# Fitting a minibinder to the greasy and charged faces of a DUF433 protein

The site on this bacterial DUF433 domain-containing protein poses a problem of mixed chemistry. One helix exposes leucines and a phenylalanine among arginines and lysines, while a neighboring region sets acidic and basic side chains close together. A binder has to cover the greasy surface without stranding the charges around it.

The target sequence is: MTARIIDRGRGPEIEGTRITVYDVVDYWRKGWQHDQIAGLFRLPPDDVQEAIRYIEQHHDEVMAEYQKILDRHRSYEYPADVKERLRRNREKFQARLAELQAT

The starting design, a 66-residue minibinder with a helix and three strands, is: GMTLEEAVREFVRDYVNILLDAGIYIARKRFTFEFDYFGIPLKITFTVIYADEDDNPRIAILIERQ

Backbone model:
């Protein structure tokens, strides 16, 4: 049974999940096929196709809200101590990469 | 020893945990980081998935070539 697209207050989402159509747009707009997106989210491909159908049928409304979501995310600033921890985490990752490439 | 996939998982898990430990609800669900590996440009995309009502979100990770 293919999941429906329902709205529980976070916008249209795949029933039984917290994955919104906007999460699907992140990849759909980059040209990903439904089965690639489904693999990423661990969802049945048919459920992702249903989300894509919703996006296509409500295209302008979905994309307008998607843009507002992107704008809100771009404007958020983490506290300085959090930023420093994230920076140190990035540095640790780079050190791991260097070790892997030296071996 | 550690593989690239294990290093990426460590990076992503620690990234998300830093935000959660700070009490920051992750409204942004998708994150992208670029890096070079043996001269090949690669990209990590990870998505934070809140399954139902759990407080411990799952993280979907993708590594792809440019």
């Amino acid at each position: 049974m293919t999941a429906r697209i329902i709205d529980r207050g976070r916008g249209p989402e795949i029933e039984g999940t917290r994955i919104t159509v906007y999460d699907v747009v992140d990849y759909w707009r980059k040209g990903w096929q439904h089965d690639q997106i489904a693999g990423l989210f661990r969802l049945p491909p048919d459920d992702v196709q249903e989300a894509i159908r919703y996006i296509e049928q409500h295209h302008d409304e979905v994309m307008a809200e998607y843009q507002k979501i992107l704008d809100r995310h771009r404007s958020y600033e983490y506290p300085a101590d959090v930023k420093e921890r994230l920076r140190r985490n990035r540095e640790k990752f780079q050190a791991r990469l260097a070790e892997l490439q030296a071996t | 020893g550690m593989t690239l996939e294990e290093a990426v998982r460590e990076f992503v898990r620690d990234y998300v945990n830093i935000l959660l430990d700070a009490g920051i609800y992750i409204a942004r669900k998708r994150f992208t980081f670029e890096f070079d590996y043996f001269g090949i440009p690669l990209k990590i995309t990870f998505t934070v998935i809140y399954a139902d009502e759990d407080d411990n979100p799952r993280i979907a990770i993708l590594i792809e070539r440019q």

All structures and verdicts here come from computation, and none has been measured experimentally. Each step mutates the binder and compares the result with the parent sequence, meaning the best design so far.

## The binder's helix and the loop that follows

Step 1 changes M to I at position 2, Y to D at position 25 and R to L at position 30, and the prediction is about level with the parent. I2 touches target R96 as methionine did, and position 25 makes no lasting contact either way. At the start of the first strand, L30 gives up a salt bridge to target D26 but also escapes the positive charges of target R29 and K30. Those effects may cancel.

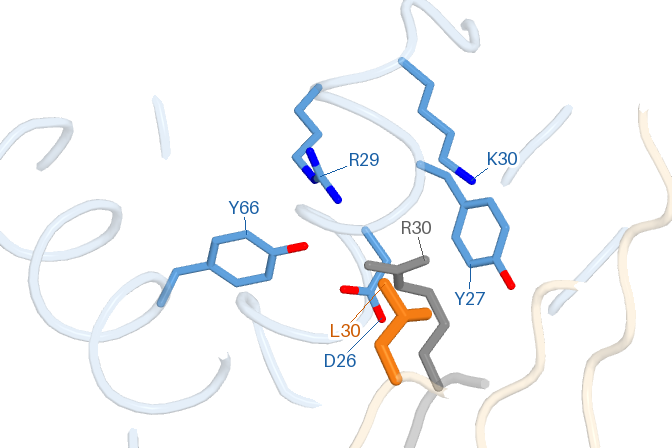
R to L at position 30 near target D26, Y27, R29 and K30, with the old side chain gray, the new one orange and target residues blue. Throughout, dashed lines are the polar contacts of just the one model drawn; the text follows the consensus of the predictions, so the two can differ.

Step 2 makes F to L at position 11, L to P at position 19 and R to K at position 58, and the calculation disfavors it. In the binder's helix, F11 lay against target N89, R90 and F93, whereas L11 sits farther along, by F93, R96 and L100. P19 loses target Y78 and only grazes L86, and K58 leaves the vicinity of target R42. Proline disrupts helices, so it may help displace this one, though the mutations cannot be separated.

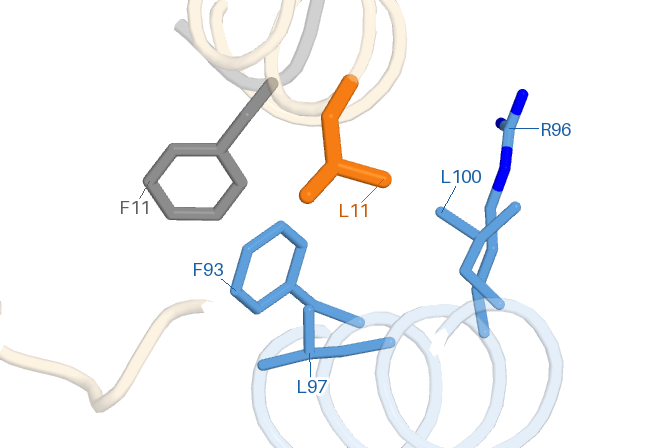
F to L at position 11 with target F93, R96, L97 and L100, the old binder overlaid on the new pose.

In step 3, A to N at position 27 and R to Q at position 28 make no clear difference. Loop residue 28 moves from target H73 to D23, while binder K29 takes up the H73 contact. N27 brushes target R18 instead of H73. The loop seems able to rearrange at little cost.

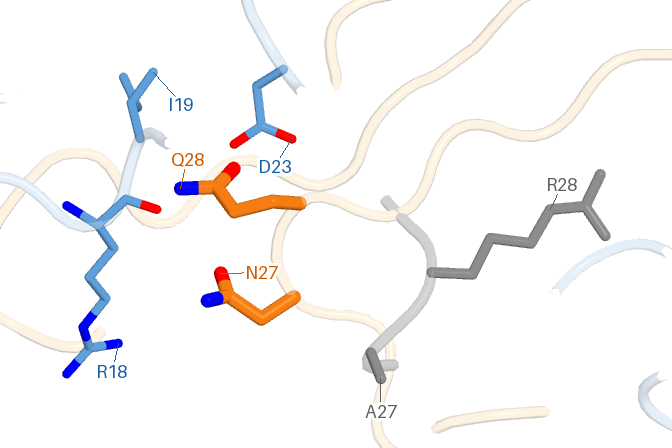
R to Q at position 28 and A to N at position 27 with target R18, I19 and D23, the old binder overlaid on the new pose.

## The first strand and its flanks

Step 4 brings R to N at position 30, D to W at position 36 and Y to L at position 37, for a tie in silico. N30 replaces the salt bridge to target D26 with a hydrogen bond and sheds the nearby like charges. W36 remains marginal despite its bulk. L37 keeps target L97 and Q101 but no longer reaches L100.

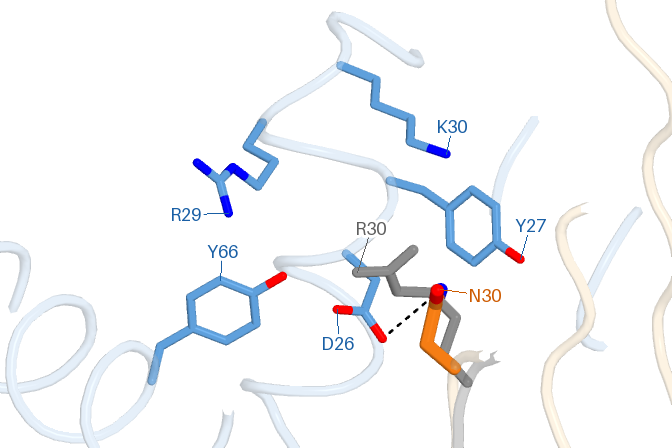
R to N at position 30 beside target D26, Y27, R29 and K30.

Step 5 combines A to D at position 27, K to P at position 29 and R to P at position 30, and is neither favored nor disfavored. D27 gains a salt bridge to target R72, but the prolines give up those to target D23 and D26. P29 instead nestles against target I69, L70 and H73, so new nonpolar contact may offset the lost charge pairing.

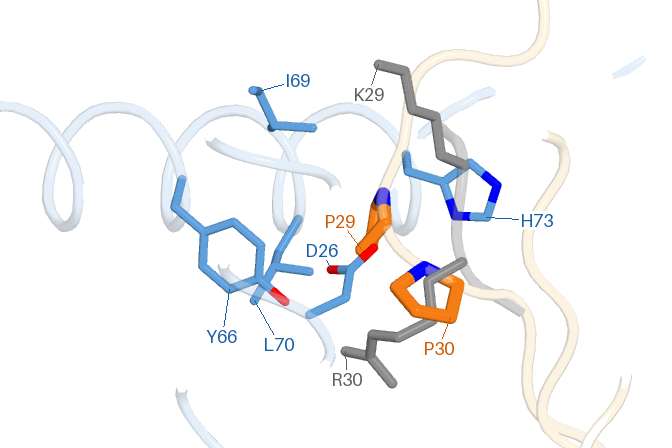
K to P at position 29 and R to P at position 30 with target D26, Y66, I69, L70 and H73, the old binder overlaid on the new pose.

Step 6, with A to L at position 7, F to Y at position 11 and F to T at position 38, keeps pace with the parent. L7 extends from target F93 to R96 and L97, and Y11 preserves the phenylalanine's contacts. T38 loses some packing but retains the hydrogen bond to target Q101, which uses the binder's backbone and needs no particular side chain.

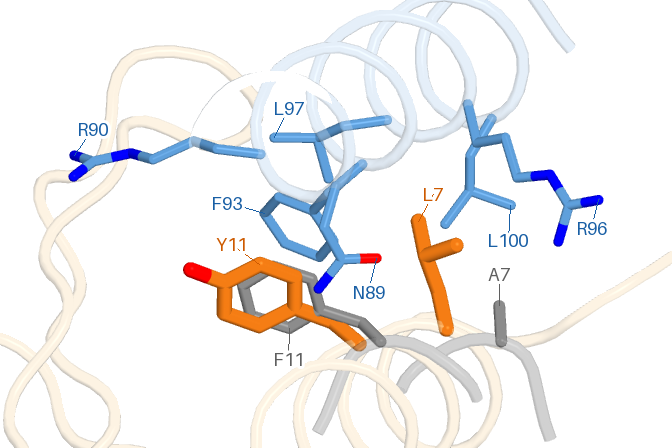
F to Y at position 11 and A to L at position 7 among target N89, R90, F93, R96, L97 and L100.

The prediction stays flat for step 7: E to M at position 34, Y to F at position 37 and I to E at position 49. M34 keeps its backbone hydrogen bond to target R90. F37 covers target L97 and L100, although both its Q101 contact and residue 38's hydrogen bond disappear. On the second strand, E49 trades target F41 for R18 while staying against I19.

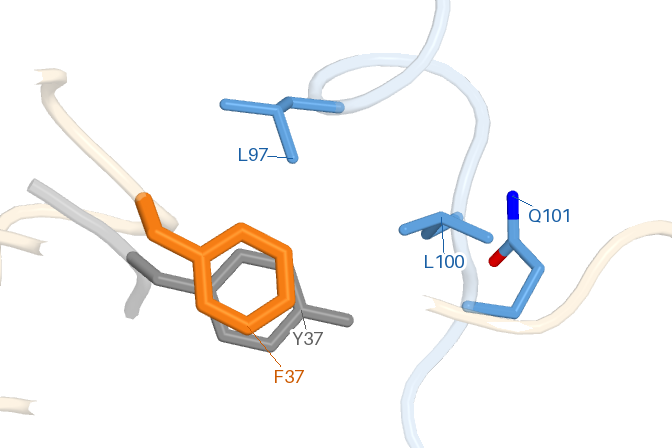
Y to F at position 37 next to target L97, L100 and Q101.

## Loops and aromatic contacts

Step 8 introduces K to R at position 29 and E to Q at position 53, and the calculation shows no preference. K29 paired with target D23 and hydrogen-bonded to the backbone of R18. Here R29 swaps those partners for target H73 and a hydrogen bond to Y78. Q53 loses only a faint contact with target R18.

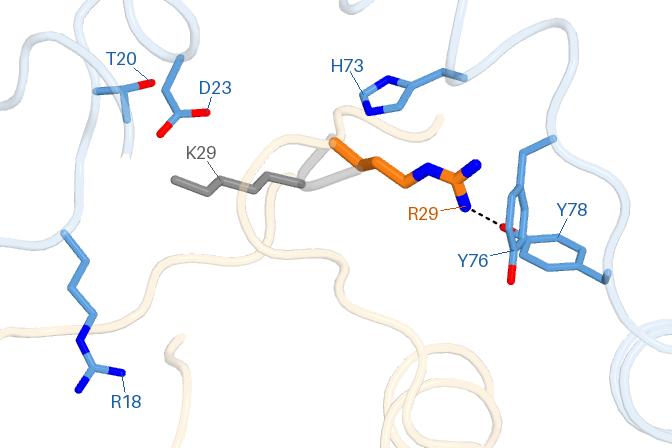
K to R at position 29 amid target R18, D23, H73 and Y78.

With Y to W at position 15 and F to N at position 35, step 9 performs much like the parent in silico. W15 rests against target L86 as tyrosine did. N35 exchanges packing against target F93 and L97 for a hydrogen bond to Q94, and binder residues 37 and 38 loosen their hold on Q101. The contacts do not explain why so much loss is tolerated.

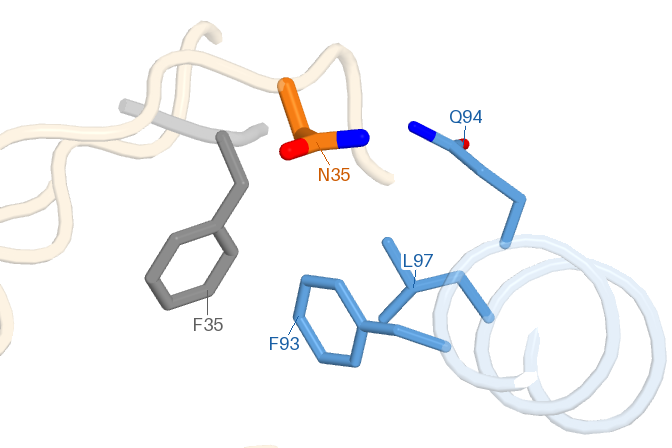
F to N at position 35 beside target F93, Q94 and L97.

Step 10 makes D to P at position 36, Y to M at position 37 and I to L at position 49, with no clear predicted change. Position 36 stays peripheral, M37 retains target L97 and Q101 but not L100, and L49 keeps target I19 and F41. Position 37 apparently accepts various large hydrophobic side chains.

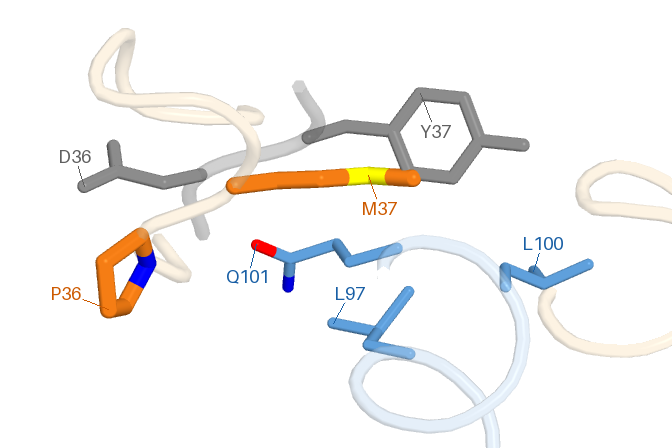
Y to M at position 37 and D to P at position 36 near target L97, L100 and Q101.

In step 11, V to L at position 8 and R to K at position 28 come out about even. The larger L8 still meets target F93, while K28 only skims target H73, where arginine sat more closely. In this parent, the arginine has no salt bridge to lose.

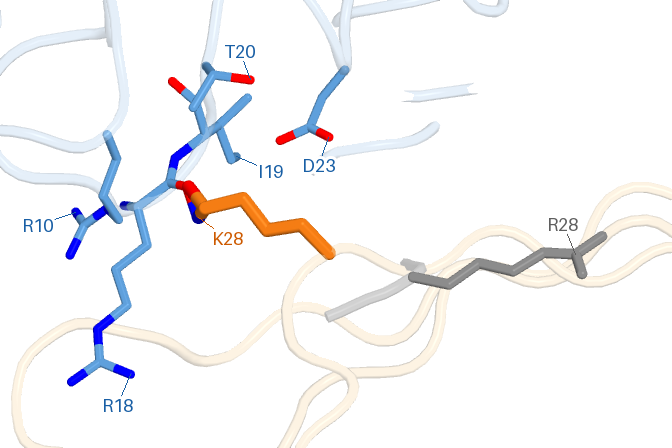
R to K at position 28 with target R10, R18, I19 and D23, the old binder overlaid on the new pose.

Step 12 pairs Y to N at position 15 with F to K at position 38 and Y to D at position 50, and the prediction hardly moves. N15 has only a light touch on target L86 and N89. K38 preserves both packing and the backbone hydrogen bond at target Q101, and D50 stays against target R18. The starting design remains the parent sequence.

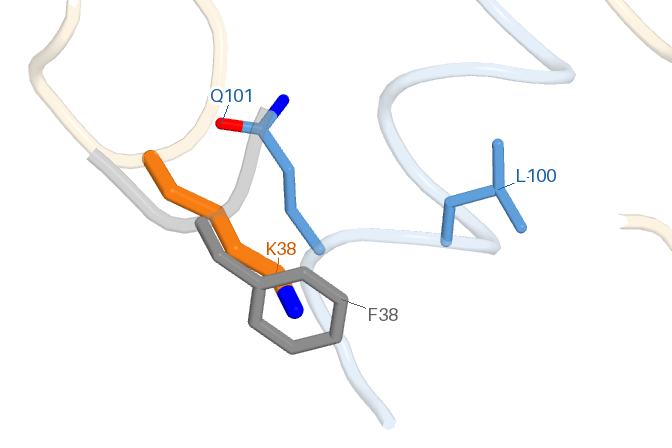
F to K at position 38 alongside target L100 and Q101.

## Around target D23, D26 and R72

Step 13 makes F to W at position 11, A to E at position 27 and F to K at position 38, and it comes out ahead in the prediction. W11 and K38 keep their predecessors' contacts. Where alanine merely grazed target H73, E27 lies against I69 and forms a salt bridge with R72. Binder R28 now pairs with target D26 in place of binder R30, and also reaches L70.

The reorganized loop is a plausible source of the gain, but the larger ring at position 11 could contribute. An R72 salt bridge also appeared in step 5 without a net benefit. All three mutations enter the parent sequence.

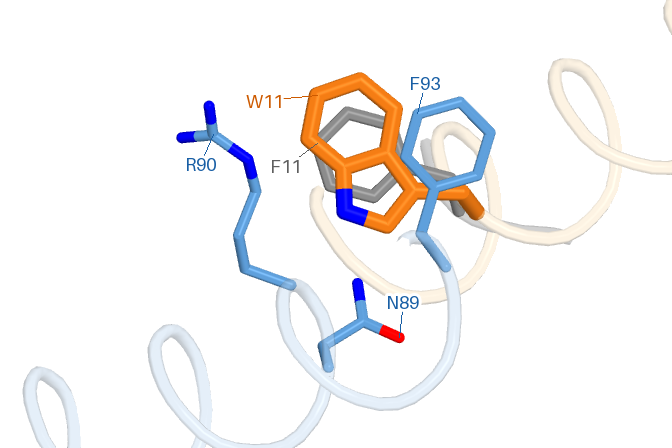
F to W at position 11 against target N89, R90 and F93.

Step 14 changes R to N at position 28, K to R at position 29 and Y to F at position 37, and it underperforms badly in silico. N28 offers a backbone hydrogen bond to target H73 but loses the D26 salt bridge and the packing along I69, L70 and H73. R29 lets go of target D23, and binder E27 comes away from R72.

Because F37 keeps tyrosine's contacts, the loop is the likelier cause. R28 was replaceable earlier, but may matter more now that it pairs with target D26. The parent stands.

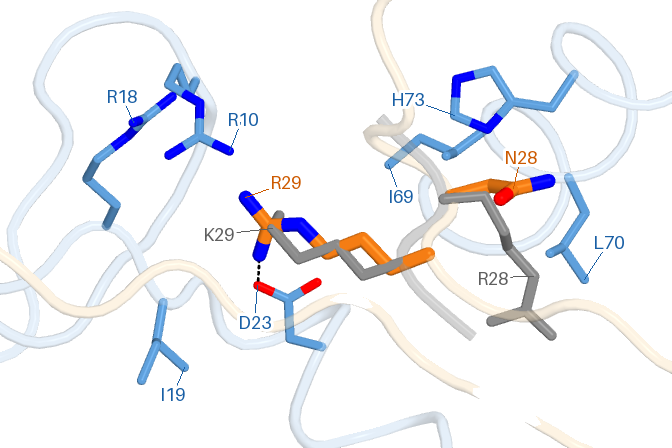
R to N at position 28 and K to R at position 29 among target R18, D23, I69, L70 and H73.

Step 15 combines K to R at position 29 with L to E at position 62, and the calculation strongly favors it. With binder E27 and R28 present, R29 keeps lysine's salt bridge to target D23 and adds a hydrogen bond to the backbone of R18. Arginine's broad guanidinium group suits such double duty. On the third strand, E62 gives up leucine's contact with target W32 and just brushes Y27, while binder F35 gains target R90 and Q94.

R29 brought no net gain in steps 8 and 14, so any benefit seems to depend on its neighbors. E62 may matter too, though its contacts do not show how. Both mutations are carried forward.

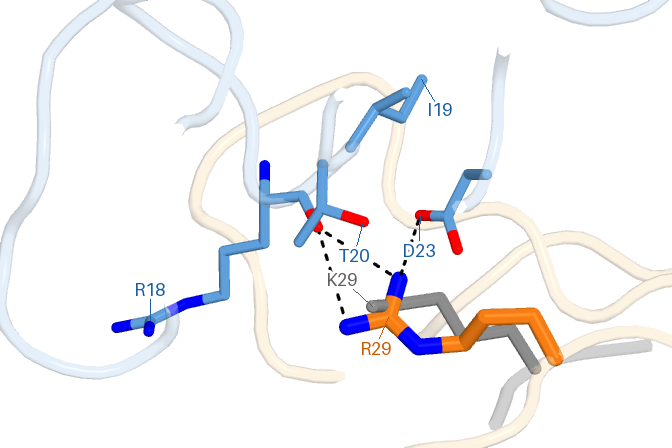
K to R at position 29 with target R18, I19, T20 and D23.

## The rim of the interface

Step 16 makes Y to K at position 15, A to E at position 22 and K to W at position 38, and it falls far behind in the prediction. K15 still touches target L86 but brings positive charge toward an already basic helix. E22 gains a salt bridge to target R85 and closer contact with V82, yet approaches the negative D81.

W38 stays against target Q101 without the backbone hydrogen bond, and binder F35 loses target R90 and Q94. That hydrogen bond was dispensable in steps 7 and 9, so misplaced charge may share the blame. None of these mutations is kept.

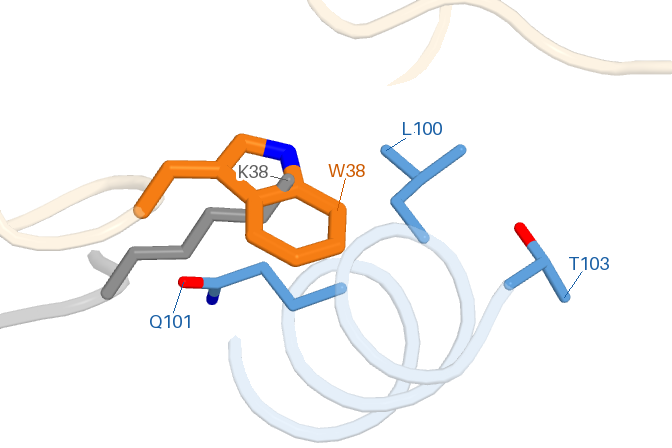
K to W at position 38 near target L100, Q101 and T103.

Step 17 makes Y to F at position 15, R to V at position 30 and A to F at position 51, and the calculation strongly disfavors it. F15 retains target L86. V30 stays by target D26 but loses arginine's packing and hydrogen bond with Y27. Loop residue A51 sat lightly among target G16, T17, I19, F41 and L43, whereas F51 contacts only T17, suggesting that the ring does not fit.

Binder residues 37 and 38 also lose their hold on target Q101. Position 30 tolerated substitution in the starting design, but its Y27 contact could matter in this parent, so the cause remains uncertain.

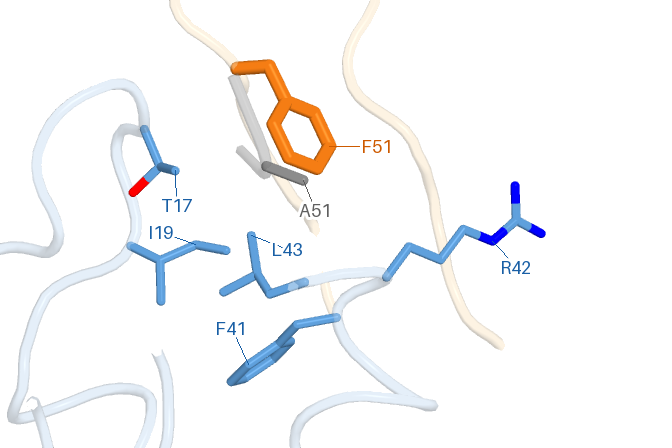
A to F at position 51 beside target T17, I19, F41 and L43.

## What this target wants

The best design comes from step 15. It carries W11, E27, R29, K38 and E62, and far outperforms the start in silico, with a confidently modelled interface.

Its sequence is: GMTLEEAVREWVRDYVNILLDAGIYIERRRFTFEFDYKGIPLKITFTVIYADEDDNPRIAIEIERQ

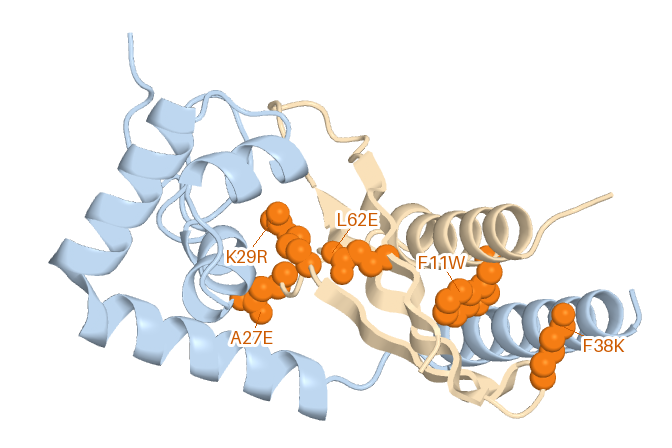
The final complex, with the target pale blue, the binder pale orange and side chains that differ from the start shown as orange spheres.

The predictions favor a hydrophobic cover for the target's long helix. An aromatic at binder position 11 meets target N89 and F93, while binder I18, L19 and I24 cover the patch around Y78, V82 and L86. Binder F35 and a large hydrophobic residue at 37 lie over target L97, although both positions allowed substitution.

They also favor a loop of matched charges: binder E27 for target R72, R28 for D26, and R29 for D23 and the R18 backbone. Binder R30 adds a hydrogen bond to target Y27. These residues appear to work as a set, and the favored design combines them with K38 at target Q101 and with E62, whose role is unresolved.

The changes to avoid all come from disfavored combinations, so each is only a suspect. They include proline at 19 or leucine at 11 in the binder's helix, removal of R28 or R30 once their contacts have formed, added charge at 15 and 22, and bulky rings at 38 and 51 in the final sequence.